User: The target is an Arcadin 1 domain-containing protein from Thermoprotei.

Target sequence: MSGRSVKFRAVVTNISIVDSPWGEKMVKIDLSEEREAPSTMVITSQQSELARELAPVLSQVLRSMPFFGAMSRARLPRLSLYLTEEEWDRLIERPTIGDVMEVEIARGSIKVSKS

Starting minibinder: MSPNKREVLQILDEMIAASRLYTRIEERAGGDTSARVMAEKAAVESYVRRKLARALEILADPNN

Backbone model:
Amino acid sequence: MSGRSVKFRAVVTNISIVDSPWGEKMVKIDLSEEREAPSTMVITSQQSELARELAPVLSQVLRSMPFFGAMSRARLPRLSLYLTEEEWDRLIERPTIGDVMEVEIARGSIKVSKS
Amino acid sequence: MSPNKREVLQILDEMIAASRLYTRIEERAGGDTSARVMAEKAAVESYVRRKLARALEILADPNN
């Protein structure tokens, strides 16, 4: 058997309600890989006077937020799941923004588990 | 005050207001994890990320 599983970690970055073509509401769950943006560090060497004054305040505000852990991170979409509202309601542990998930894709299966 | 500084300060105020809205959603929900509550919380987070992106764009411009 030459196939191997694909594993990756992703963060729940969005949950939204979308319409299906049949008028049914679906819950869309977006899983994205978050990475520090490479250009962020280069930008600090060219920061304006405004950035030096206000970046610390911005950082302080961000750290006070209940849903934010990192100041500047890029998102790479990895997986989107669509559930009916009824399917969402049946989940024992429902995803929340910020949850870190492990995704395993193998022959015959896709597993998504909270880390 | 420069227009760019005014915009970043306004963004900070908007982000603070959004944080308070998020807390009110959580208080109103009382632990409810329905899709609608979760979507409301996610929308606030998405809004804050858009505001953050704009603020960072302004701060990254060396001409400011």

Advisor: All structures and outcomes here are computed predictions of the binding interface, not measurements.

User: Is the binder variant T33D with R49Q a gain in affinity?

Advisor: No, predicted affinity is about unchanged, so the starting design stays. D33 replaces hydrogen bonds to target W88 and R94 with a salt bridge to R94. Q49 loses a salt bridge to target E34 but hydrogen-bonds to R75, formerly a like-charged neighbour. These trades may cancel.

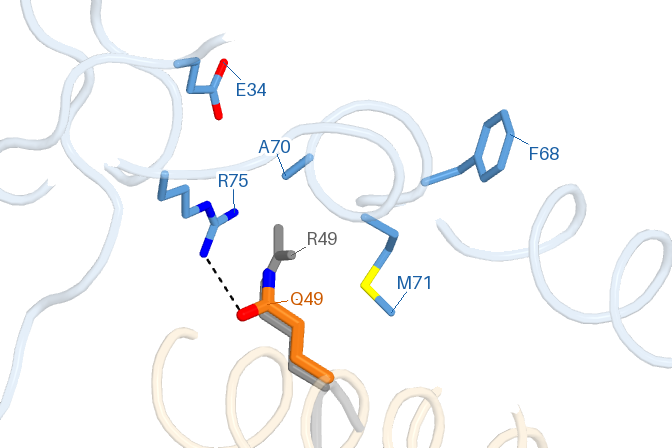
R49Q, with the old side chain gray, the new one orange, and target E34, M71 and R75 blue. These views use one predicted model apiece and draw its polar contacts as dashes; only those that persist from model to model count as bonds in the text.

User: Is the effect of L52H with N64G positive, negative or null?

Advisor: Essentially null in the prediction, so neither is kept. H52 lies against target L58, L62 and M71 as leucine does, suggesting room for a ring. G64 gives up most of the binder tail's contact with target L50.

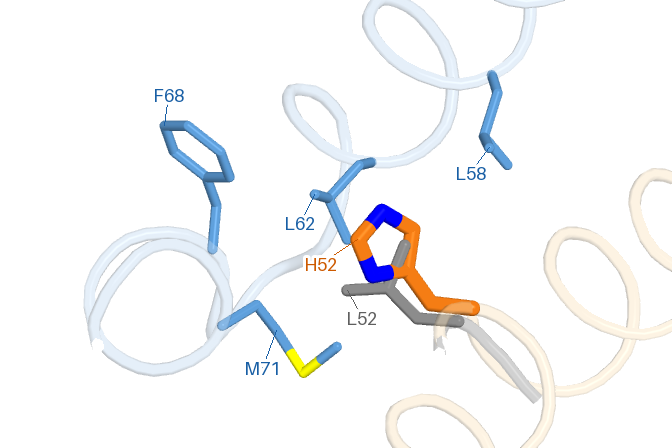
L52H beside target L58, L62 and M71.

User: How do A39T and E45Q affect the bound state?

Advisor: Its modelled stability is about unaltered, and neither carries forward. T39 adds target I15 to its contacts with S16 and I17, while binder A35 loses target V27. Q45 still meets target F67 and I97, so the charge there seems dispensable.

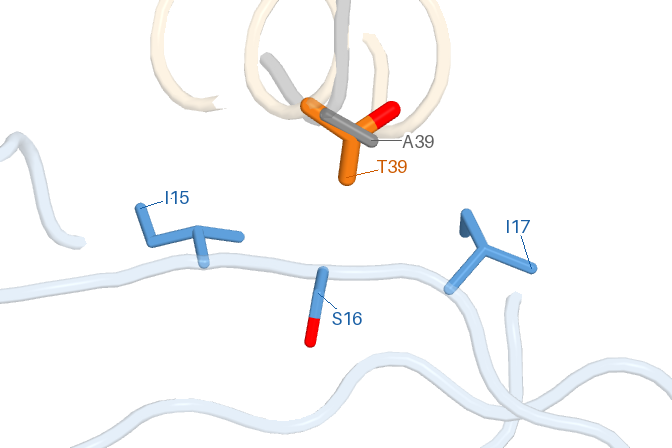
A39T beside target I15, S16 and I17.

User: Would S19Y with A42S compromise the binder's hold?

Advisor: Unlikely; the hold is predicted to tighten, making this the best design so far. Y19 reaches target P66 as well as M65. S42 keeps alanine's packing against target I15 and I97, adding hydrogen bonds to N14 and the I15 backbone. Either the broad ring or the small hydroxyl could be responsible.

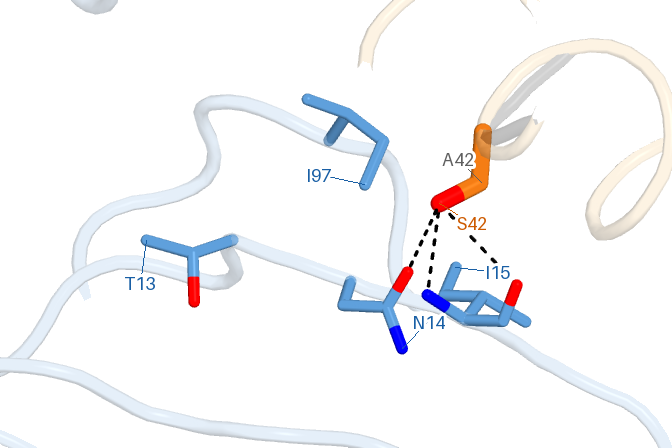
A42S beside target N14, I15 and I97.

User: What are A35T and L56K likely to do to binding?

Advisor: Diminish it, the prediction says, so both are dropped. T35 trades target V27 for I17 and hydrogen-bonds to E85. K56 loses leucine's contact with target L58, and binder S42 no longer nestles against target I15 and I97. Lost packing may outweigh the new bond.

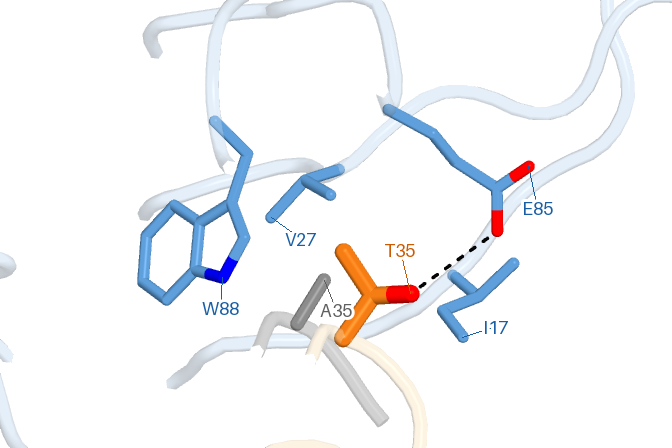
A35T among target I17, V27, E85 and W88.

User: Where does L12V with L59E stand relative to the best design so far?

Advisor: Far behind in predicted binding, and it is set aside. Beforehand, binder L12 touches target V57, L58 and V61, and binder L59 touches target L50 and A51. The variant cannot be placed reliably, so its contacts are unknown. Shortening one leucine and charging the other plausibly suits this nonpolar surface poorly.

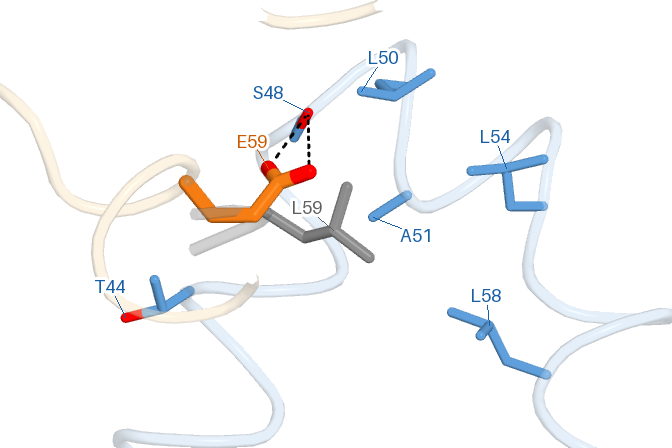
L59E with target L50, A51 and L54.

User: Is S34Y with D61L a gain in affinity?

Advisor: No, it sharply reduces predicted affinity and is discarded. Y34 rests on target W88 and R94, which serine only grazes, while L61 loses a faint contact with target S48. Elsewhere, binder L12 loses target V61, and binder M15 loses target L58 and L62, which may account for the drop.

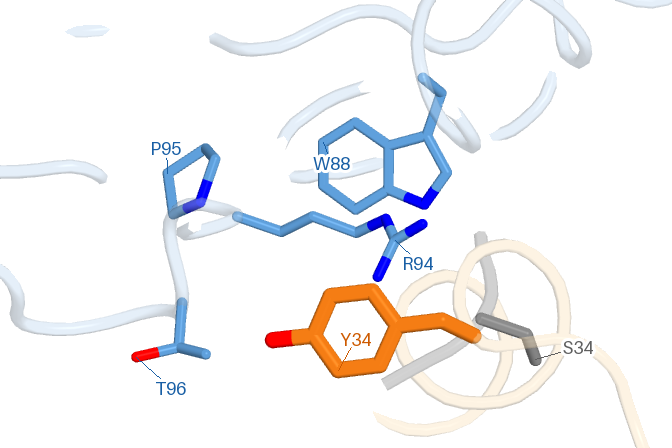
S34Y beside target W88 and R94.

User: Is the effect of M15Y with S42E positive, negative or null?

Advisor: Negative for computed affinity, so neither stays. Y15 leaves target L58 but gains hydrogen bonds to the M65 and F67 backbone. E42 forfeits serine's hydrogen bonds and packing, perhaps because a long, charged side chain fits poorly beside target I15 and I97.

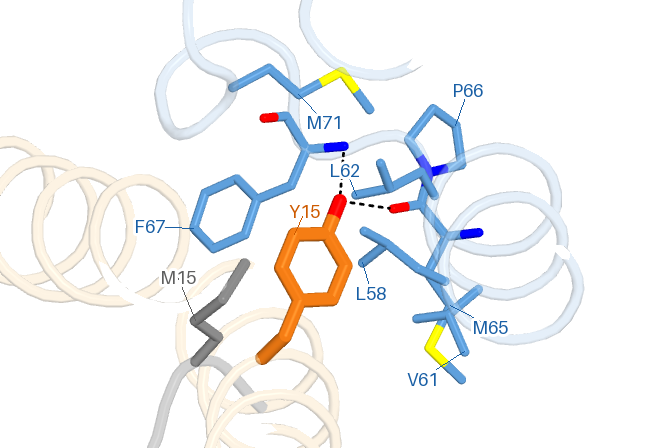
M15Y among target L58, L62, M65 and F67.

User: How would you characterise the impact of I16L and R49K on the bound state?

Advisor: It is predicted to be destabilised, and both are dropped. L16 still touches target V61. K49 stays near target M71 and R75 but lacks arginine's hydrogen bonds to the A70 and R73 backbone, suggesting that positive charge alone cannot replace arginine's branched tip.

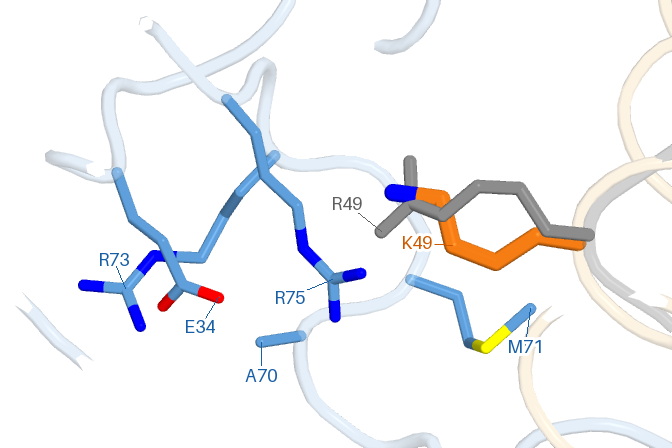
R49K near target A70, M71, R73 and R75.

User: Would L12W with M38L compromise the hold?

Advisor: Yes, the modelled hold weakens, so neither is kept. L38 retains target I15 and W88 and adds T96. W12 loses target V57, while binder M15 and L52 both lose target L58. The bulky tryptophan may be disturbing the packing around it.

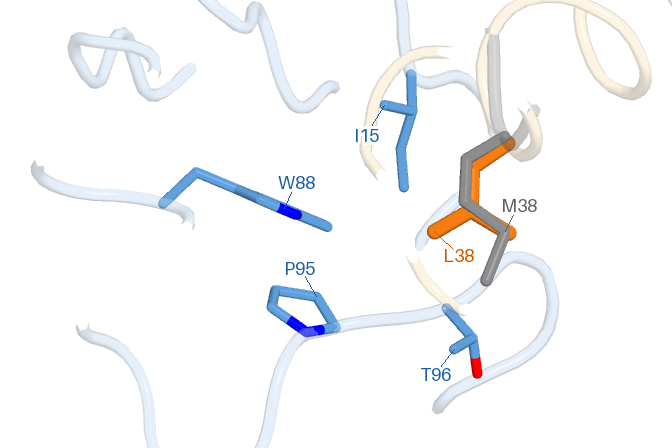
M38L beside target I15, W88 and T96.

User: What are L52Y and L56I likely to do to binding?

Advisor: Enhance it, by the prediction; this becomes the best design so far. Y52 keeps target L58, L62 and M71, and I56 keeps target L58. The additions lie nearby: binder A55 meets target L58, and binder L59 meets target L54 and A55. The pair may seat the binder's second helix more snugly.

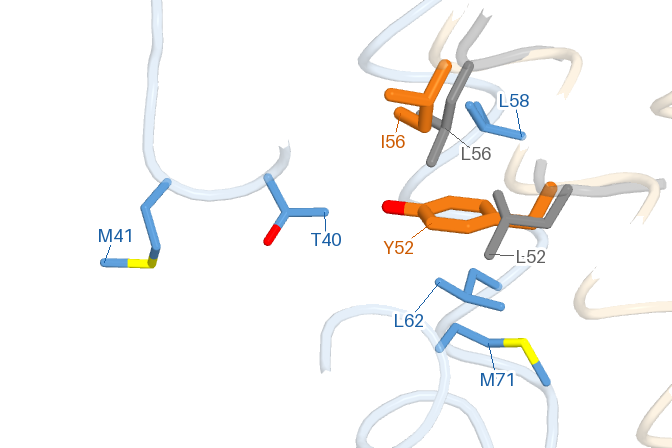
L52Y and L56I with target L58, L62 and M71.

User: Where does L12M with E45I stand against that design?

Advisor: Ahead in predicted binding, so both mutations carry forward. M12 keeps leucine's contacts with target V57, L58 and V61. I45 gives up target M71 and a salt bridge to R75, resting against F67 and I97. A nonpolar side chain may suit that patch better, though flexible methionine could also contribute.

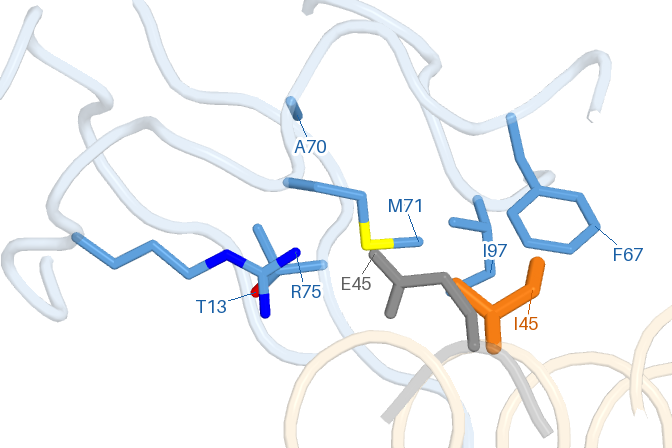
E45I near target F67, R75 and I97.

User: Is T33I with R49E a gain in affinity?

Advisor: No, computed affinity falls steeply, and both are rejected. I33 loses threonine's hydrogen bonds to target R94. E49 forms a salt bridge with target R75 but cannot donate arginine's hydrogen bonds to the A70, M71 and R73 backbone. Pairing the charges apparently does not cover these losses.

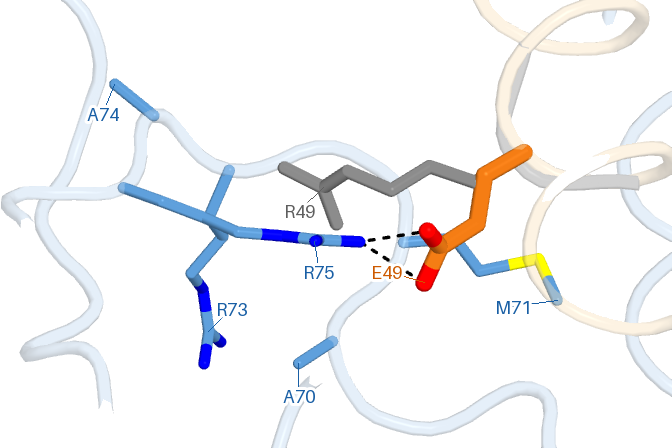
R49E near target A70, M71, R73 and R75.

User: Is the effect of Y19S with M38E positive, negative or null?

Advisor: Strongly negative in the prediction, so neither stays. S19 still touches target M65, and E38 still touches target I15, W88 and T96, but now brings a charge into largely nonpolar surroundings. That is probably costly, as may be binder Y52's loss of target M71 and S72.

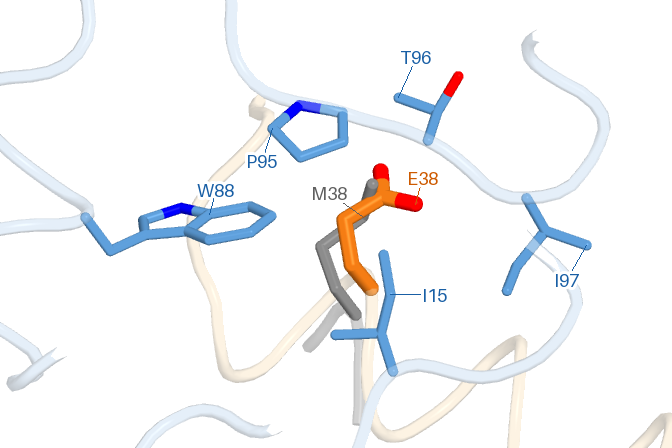
M38E beside target I15, W88 and T96.

User: How do L9I and I58W affect the bound state?

Advisor: The modelled complex is destabilised, and the variant is dropped. I9 loses a glancing contact with target L54, and W58, like isoleucine, only brushes target L50. These contacts do not explain the decline.

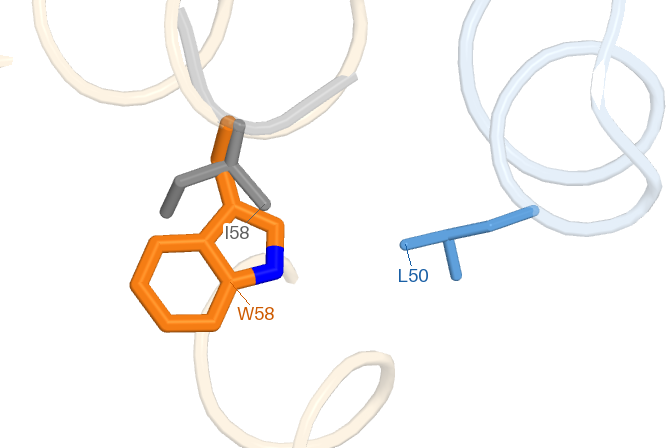
I58W near target L50.

User: Would Y19S with Y52N compromise the hold?

Advisor: Yes, a weaker hold is expected, so both tyrosines stay. S19 retains target M65, but N52 reaches only target L62, losing L58, M71 and S72. A short polar side chain probably leaves this hydrophobic site underfilled.

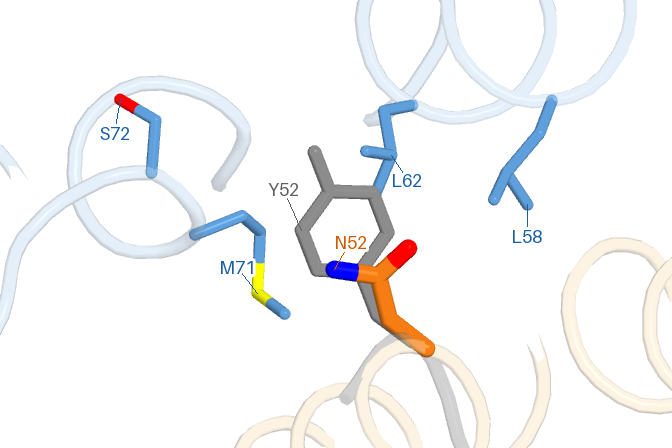
Y52N among target L58, L62, M71 and S72.

User: What are Y22H and I58V likely to do to binding?

Advisor: Likely nothing, as modelled, so neither is adopted. H22 shifts the ring contact from target F67 to F68, and V58 loses a marginal touch on target L50. Both positions seem to tolerate these modest changes.

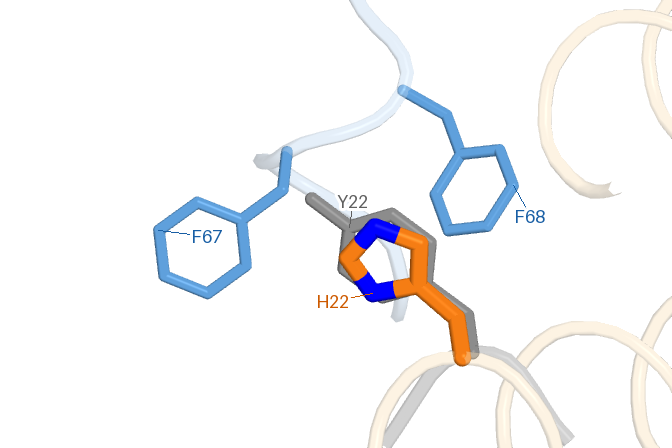
Y22H beside target F67 and F68.

User: Where does R49Q with Y52L stand relative to the best design so far?

Advisor: Behind in predicted binding, and it is not kept. Q49 exchanges arginine's bonds to the target backbone for a hydrogen bond to R75. L52 loses target S72, and binder A55 loses target L58. R49Q is tolerated alongside T33D in the starting design, but there arginine lacks those backbone bonds, so either mutation could matter here.

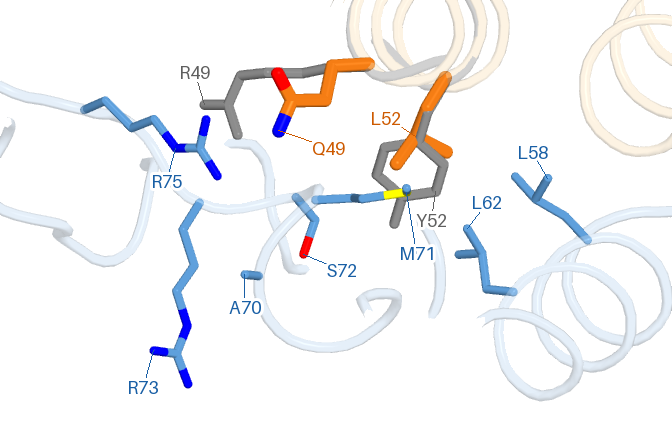
R49Q and Y52L with target L58, M71, S72 and R75.

User: Is R36M with M38G a gain in affinity?

Advisor: No, it reduces predicted affinity, and neither is retained. M36 settles against target I17, which arginine only skims. G38 loses nearly all of methionine's packing with target I15, W88 and T96, and glycine may also loosen the binder's helix.

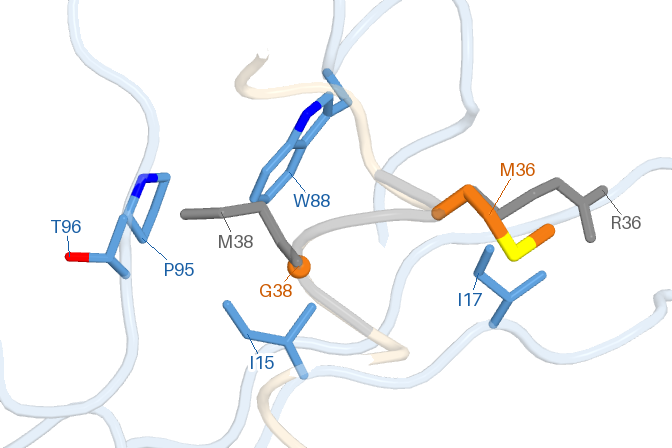
R36M and M38G with target I15, I17, W88 and T96.

User: Which design is best overall?

Advisor: The one carrying L12M, S19Y, A42S, E45I, L52Y and L56I. Its predicted binding is far better than the starting design's, and its interface is confidently modelled.

Final sequence: MSPNKREVLQIMDEMIAAYRLYTRIEERAGGDTSARVMAEKSAVISYVRRKYARAIEILADPNN

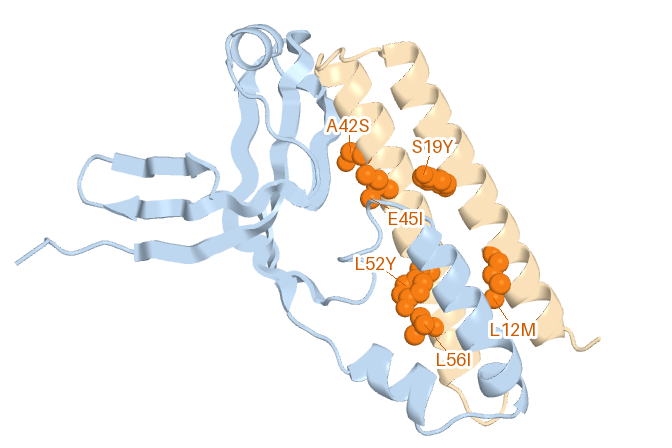
The whole final complex, with the target pale blue, the binder pale orange and side chains that differ from the start as orange spheres.

User: What does this target want from a binder?

Advisor: The predictions favor broad hydrophobic packing with a few well-placed hydrogen bonds, though paired mutations leave individual contributions uncertain. Binder M12, M15, Y52 and L59 cover the target's helical surface from L50 to L62, with a medium nonpolar side chain preferred at 12 and a large ring at 52. Binder Y19 meets target M65, M38 lies against target I15 and W88, and nonpolar I45 suits target F67 and I97.

For polar contacts, they favor T33 beside target W88 and R94, a small hydroxyl at 42 for target N14 and I15, and arginine at 49 for the target backbone at A70, M71 and R73.

They argue against acidic residues at binder positions 38, 42, 49 and 59, tryptophan at 12, and shrinking 38 or 52. Added bulk at the margins, as at 34 and 58, also accompanies weaker predicted binding.